# Mutations in a minibinder against an Ascaridoidea MSP domain

The target was an MSP domain-containing protein from Ascaridoidea.

Target sequence: MYNTCPRDGLNYSMLTVVVLGTFAASGGKQLRKVFNNGFSRLAIKVKTTNNELYRTRPIYAFIEGGKDISLEILRLPGPPHKDKLLIQFAEVPHEETDAQGPFNAGAQQGECAISLDAV

Starting binder sequence: SQEEEDQLLAGVNPVKLIVFGNHIEQYKKTGDQEIKRQTIRLIRGNQADQKKEIKAAKEAEEPSEKEISIRKSFLAGLNALEEILDSN

The predicted pose of the binder on its target:
């Protein structure tokens, strides 16, 4: 299952999130692939709407154009809840060495919202 | 599907072939040489990744023939896309 994420103010996708598996309310670990559809290098910041139940790794990363990374998501045991994974992204130059730095400075060119539902 | 799940567990993202194919179609529609150049760059980067991973999989203590087969098929897809661009 694939979720595509537009750049803010534009109608085209810059990221694709590939979902493999669903969460059980009893907890577990799942992988997502985060694919940079475009030509430019991206920095990403991974967030959730429920930091008590979900842990993600990495939180910050670079993704080169046409490449992907694996995002590991751990759900702790808890009652079923409807939550979201949020992936904020910004284009960065080759010279950038700190994936966190752009987001500390307020950079954002878009944000993905992907369901984190458990049954 | 099981085929898609097997590919993803093997570390292969088949969505890339769809996306790179879409870039090729945009090049064909526009004639934009920068799209062509950038798409070739993305394809070649992924080819290099797969060649490295195929070598690593063959040299593993317990090689996975399923992983090797999946990666070779994906690499063949990348090669086919590059050939389309090299001929235009």
């Amino acid at each position: 299952m694939y979720n595509t994420c537009p750049r803010d103010g534009l109608n085209y996708s810059m990221l694709t999130v590939v979902v493999l598996g669903t969460f059980a309310a009893s907890g577990g670990k799942q992988l997502r692939k985060v694919f940079n559809n475009g030509f430019s290098r991206l920095a990403i910041k991974v967030k959730t709407t429920n930091n008590e139940l979900y842990r993600t790794r990495p939180i910050y990363a670079f993704i080169e154009g046409g490449k992907d990374i694996s995002l590991e998501i751990l759900r702790l045991p808890g009652p079923p809840h409807k939550d979201k994974l949020l992936i904020q992204f910004a284009e960065v130059p080759h010279e950038e060495t700190d994936a966190q730095g752009p987001f500390n400075a307020g950079a954002q060119q878009g944000e993905c919202a992907i369901s984190l539902d458990a049954v | 599907s099981q085929e898609e799940e097997d590919q993803l567990l093997a570390g292969v993202n088949p969505v890339k072939l769809i996306v790179f194919g879409n870039h090729i179609e945009q090049y064909k529609k526009t004639g934009d040489q920068e799209i062509k150049r950038q798409t070739i760059r993305l394809i070649r980067g992924n080819q290099a990744d797969q060649k490295k991973e195929i070598k690593a999989a063959k040299e593993a203590e317990e090689p996975s023939e399923k992983e090797i087969s999946i990666r070779k098929s994906f690499l063949a897809g990348l090669n086919a896309l590059e050939e389309i661009l090299d001929s235009n």

All structures, and all judgments of whether a mutation helped, hurt or left binding alone, came from computation rather than measurement.

## Candidate 1: V19P

Val19, in the binder's first helix, lay against the target's Phe35 and Asn37. With proline in its place, predicted binding was much weaker. Pro19 reached the same residues and binder Ala10 met target Leu20, but binder Phe20 and Asn46 lost their packing with target Gly66 and Lys67, respectively. Proline cannot donate a backbone hydrogen bond and probably distorted the helix. The starting sequence remained the working design.

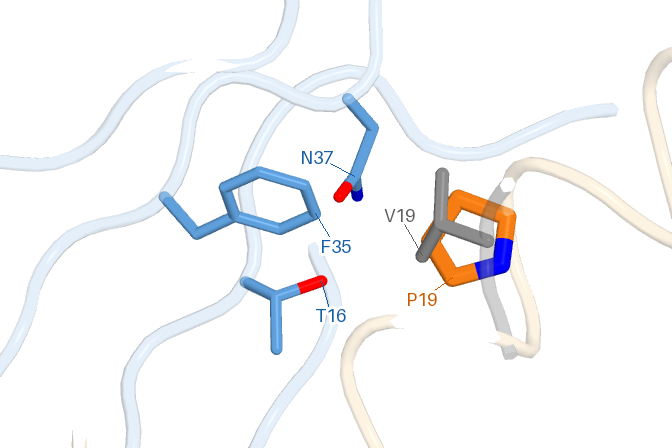
V19P near target Thr16, Phe35 and Asn37, with the old side chain gray, the new one orange and target residues blue. Dashes in these pictures mark polar contacts in a single prediction; a bond that most other predictions lack is treated as absent in the text.

## Candidate 2: L42V

Leu42, in the binder's second helix, touched the target's Phe39, Gly65 and Gly66. Shortening it to valine had a large positive predicted effect. Val42 retained Phe39 and Gly66 but no longer reached Gly65. Glycines leave the target's backbone exposed, and a shorter hydrophobic side chain may have let the helix settle against it more comfortably. This candidate became the working design.

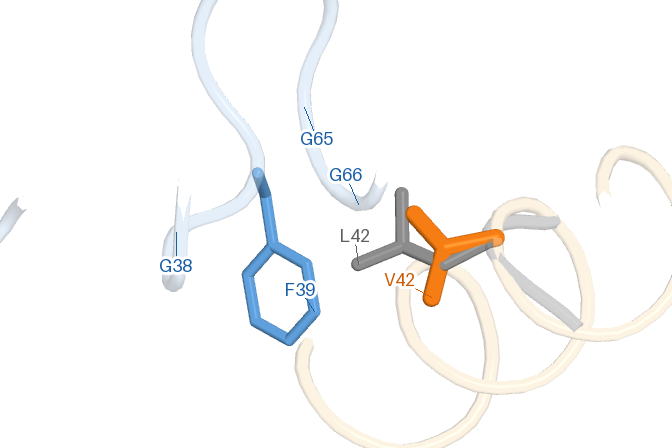
L42V beside target Gly38, Phe39, Gly65 and Gly66.

## Candidate 3: L8I

In the binder's first helix, Leu8 rested on the target's Val18 and Leu20. The isoleucine candidate was predicted to bind about equally well. Ile8 kept both partners and added target Lys33, suggesting that this hydrophobic patch accepted either shape. Leucine stayed.

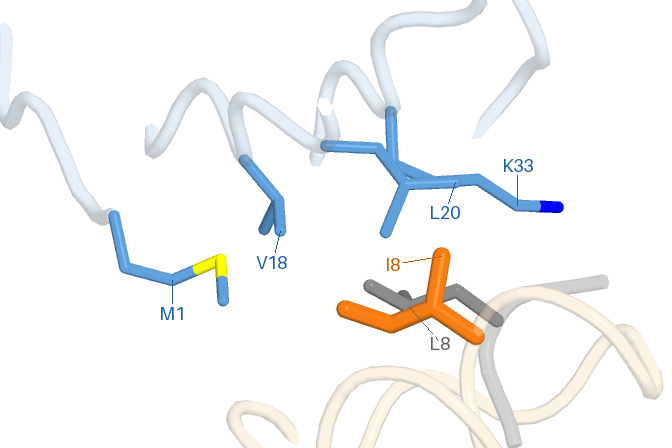
L8I with target Met1, Val18, Leu20 and Lys33.

## Candidate 4: D49Y

Asp49, in the second helix, formed a salt bridge with the target's Lys67. Substituting tyrosine made predicted binding far weaker. Tyr49 lay against target Lys67 and Asp68 and hydrogen-bonded to the side chain and backbone of Asp68, but the binder sat in a different pose. The new contacts apparently could not replace the charge pair, and the mutation was dropped.

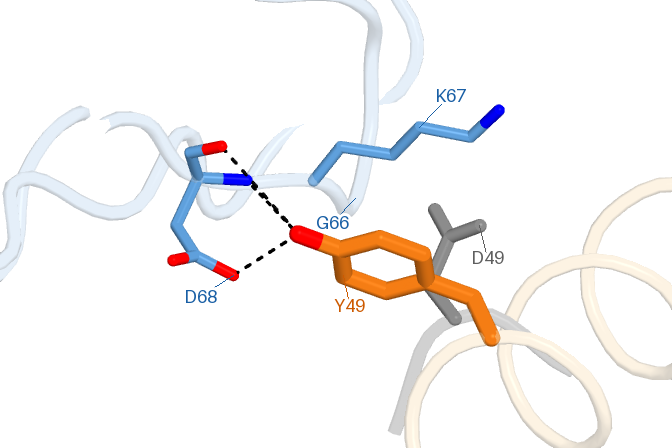
D49Y with target Gly66, Lys67 and Asp68, the old binder superimposed on the new pose.

## Candidate 5: N46M

The second helix's Asn46 made a hydrogen bond to the backbone of target Gly66. With methionine there, the predicted effect was strongly negative, and the binder could not be placed reliably. Methionine lacks asparagine's amide, so the loss of that polar anchor was a likely cause. Asn46 was retained.

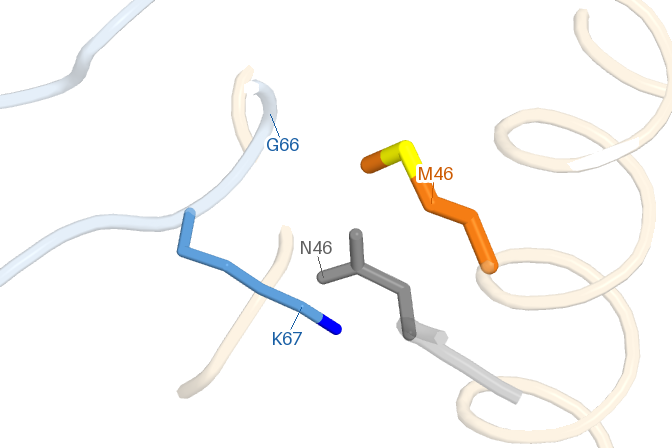
N46M next to target Gly66 and Lys67.

## Candidate 6: K16L

Lys16, in the first helix, ran along the target's Phe35, Lys67 and Asp68 and formed a salt bridge with Asp68. The leucine candidate was predicted to bind much worse and was discarded. It had no dependable bound structure. Leucine could offer a greasy surface to Phe35, but presumably missed the positive charge that complemented Asp68.

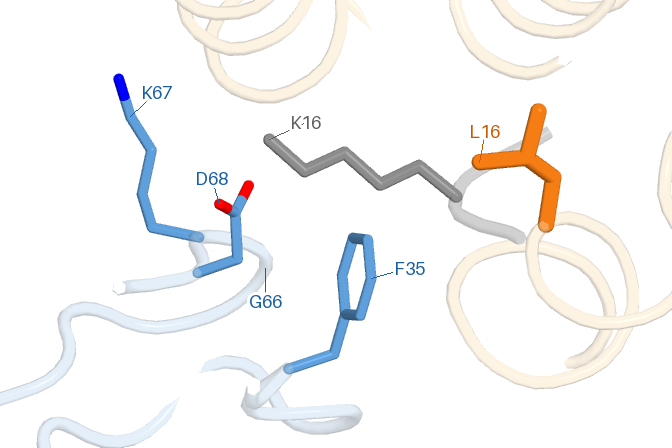
K16L among target Phe35, Gly66, Lys67 and Asp68.

## Candidate 7: F20V

The ring of Phe20, also in the first helix, contacted the target's Phe35 and Gly66. Predicted binding fell sharply on mutation to valine, and the binder's placement became uncertain. Valine was probably too small to span the space between those residues. The working design kept phenylalanine.

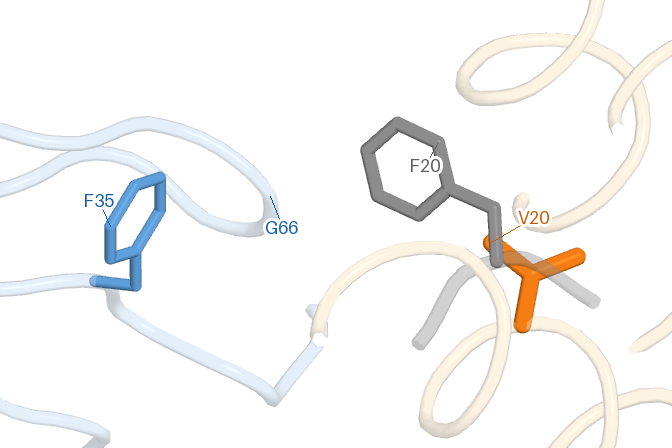
F20V with target Phe35 and Gly66.

## Candidate 8: K16Q

Binder Lys16, with its salt bridge to target Asp68 and contacts with Phe35 and Lys67, was next changed to glutamine. The predicted effect was strongly negative, with no trustworthy pose. Glutamine can form hydrogen bonds but, like leucine, is neutral and shorter than lysine. Together the two mutations suggested a need for lysine's charge, its reach or both, and it stayed.

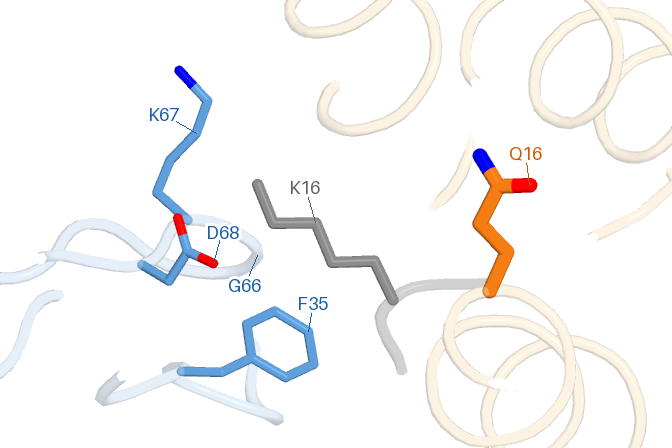
K16Q near target Phe35, Gly66, Lys67 and Asp68, the variant overlaid on the earlier design's pose.

## Candidate 9: Q38R

Gln38, in the second helix, leaned on the target's Phe39. With arginine, the binder was predicted to bind worse. Arg38 still touched the ring, but binder Arg41 lost its hydrogen bond to the Phe39 backbone. A larger, positive side chain one turn away may have crowded or repelled Arg41. The mutation was set aside.

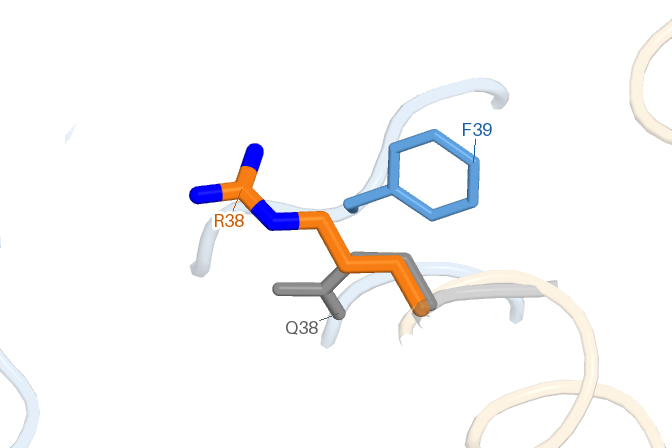
Q38R beside target Phe39.

## Candidate 10: L8F

Binder Leu8, on the target's Val18 and Leu20, was enlarged to phenylalanine. Predicted binding was essentially unchanged. Phe8 additionally reached target Leu31, Arg32 and Lys33, while binder Gly11 made a backbone hydrogen bond to target Tyr2 and binder Val12 met target Val18. However, binder Asn13 lost its hydrogen bond to target Asp68, and binder Lys16 left target Lys67. Gains and losses may have cancelled, and leucine was kept.

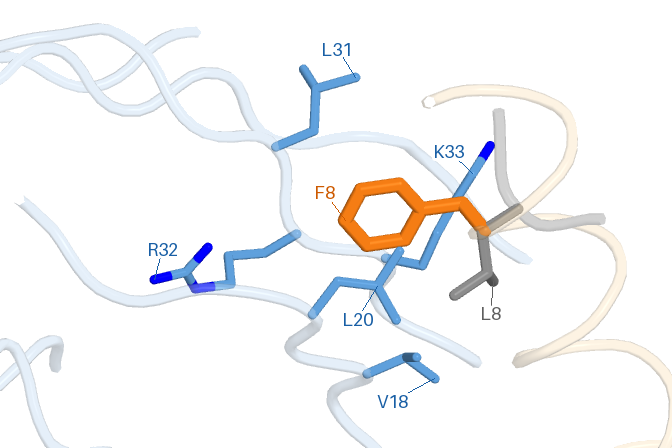
L8F with target Val18, Leu20, Leu31, Arg32 and Lys33.

## Candidate 11: D49F

Phenylalanine replaced binder Asp49, the salt-bridge partner of target Lys67. This candidate was predicted to bind far worse, and no reliable complex emerged. As with tyrosine, a bulky neutral ring had displaced a small acid, so lost charge, added bulk or both could have been responsible. Asp49 remained.

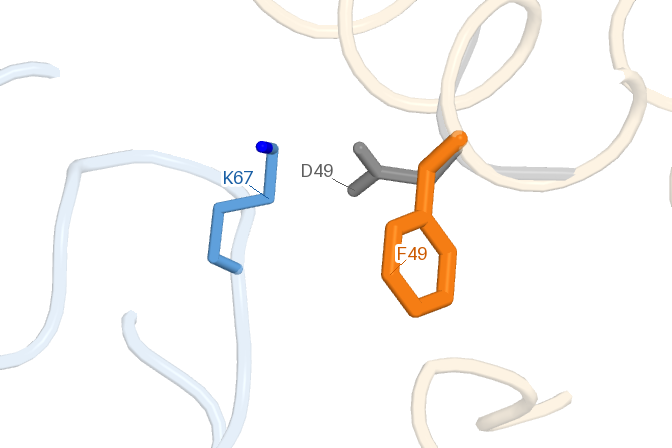
D49F near target Lys67, the variant overlaid on the earlier design's pose.

## Candidate 12: Q38I

Binder Gln38, which touched target Phe39, was changed to isoleucine. Predicted binding was much weaker, and the pose was left in doubt. A hydrophobic residue might seem suited to an aromatic neighbor, but isoleucine branches close to the backbone and may have obstructed the helix's approach. It was not adopted.

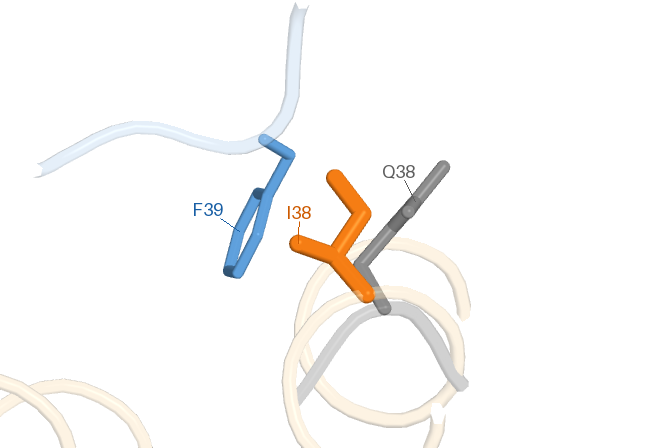
Q38I by target Phe39, the variant overlaid on the earlier design's pose.

## Candidate 13: L9A

Leu9, in the first helix, contacted the target's Leu20. Trimming it to alanine had a neutral predicted effect. Ala9 had no persistent partner on the target, and binder Lys16 lost its contact with target Lys67, so both interactions appeared dispensable. The working design was left as it was.

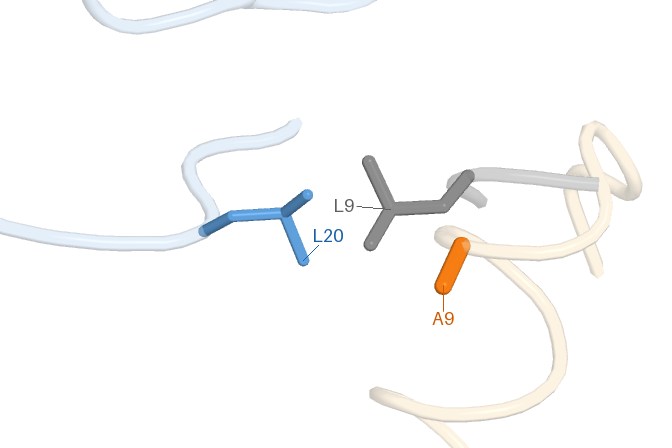
L9A near target Leu20.

## Candidate 14: Q38G

The side chain of binder Gln38, lying on target Phe39, was removed by mutation to glycine. The predicted effect was positive. Gly38 only grazed Phe39. Near the binder's N-terminus, Glu4 now touched target Leu31 and hydrogen-bonded to its backbone, and Glu5 formed a salt bridge with target Lys33. Binder Asn13 lost its bond to target Asp68, and binder Lys16 its contact with target Lys67.

Given the arginine and isoleucine results, position 38 seemed short of room, and clearing it may have allowed the binder to reseat. This candidate, carrying L42V and Q38G, became the working design.

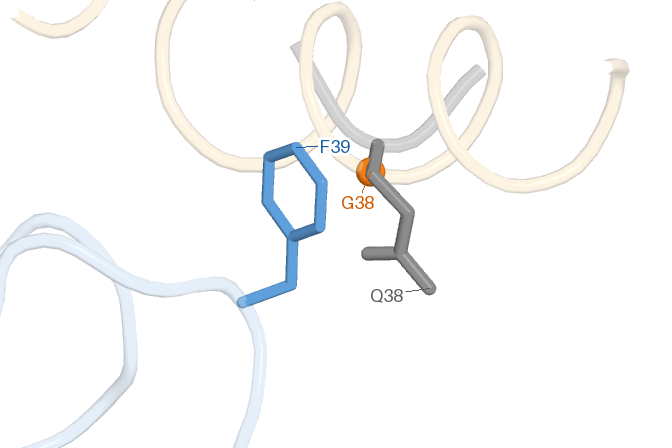
Q38G beside target Phe39.

## Candidate 15: Q7M

Early in the first helix, Gln7 lay against the target's Leu20. Predicted binding stayed about level with methionine. Met7 kept that contact, while binder Glu5 lost its salt bridge to target Lys33. A more hydrophobic partner for Leu20 seemed to offer no net benefit, and glutamine was retained.

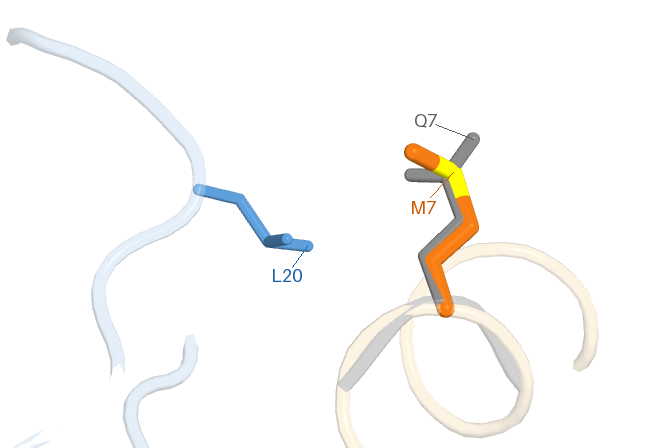
Q7M with target Leu20.

## Candidate 16: G45S

Gly45, in the second helix, made only marginal contact with the target's Lys67. The serine candidate was predicted to bind worse. Ser45 hydrogen-bonded to Lys67, and the contacts of binder Asn13 with target Asp68 and binder Lys16 with target Lys67 returned. However, binder Glu4 and Glu5 lost their interactions with target Leu31 and Lys33, respectively. Even a small side chain here may have undone the seating gained with Q38G. Gly45 stayed.

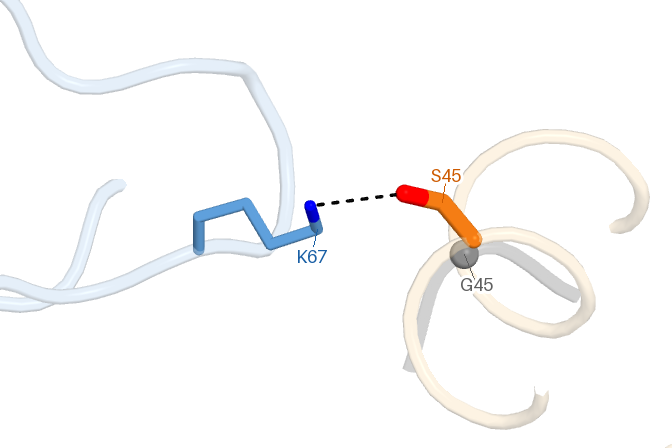
G45S next to target Lys67.

## The final design

The best design was candidate 14, combining L42V and Q38G. It was predicted to bind far better than the starting binder, and its interface was modelled with confidence.

Final binder sequence: SQEEEDQLLAGVNPVKLIVFGNHIEQYKKTGDQEIKRGTIRVIRGNQADQKKEIKAAKEAEEPSEKEISIRKSFLAGLNALEEILDSN

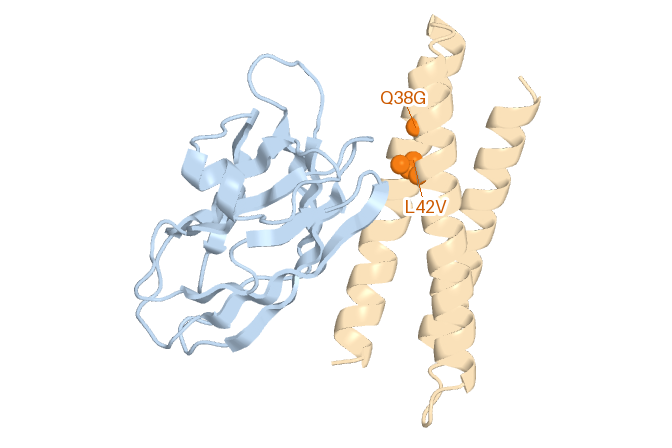
The final complex, with the target pale blue, the binder pale orange and side chains that differ from the start as orange spheres.

## What the predictions favored for this target

The predictions favored a hydrophobic core around target Phe35, supplied by an unbroken first helix bearing Val19 and the large ring of Phe20. Polar anchors flanked it: binder Lys16 for target Asp68, binder Asp49 for target Lys67, and the amide of binder Asn46 for the backbone of target Gly66. Binder His23 and Arg41 also hydrogen-bonded to the backbones of target Asn37 and Phe39, respectively, though neither was mutated.

Where the second helix faced target Phe39, Gly66 and Lys67, small residues were preferred: glycine at 38 and 45, and valine at 42. Binder positions 7 to 9, near target Leu20, tolerated the mutations tried without benefiting from them.

The changes to avoid were proline at 19, a small side chain at 20, bulk at 38, and removal of the charges at 16 and 49 or the amide at 46. Extra contacts alone did not ensure stronger predicted binding.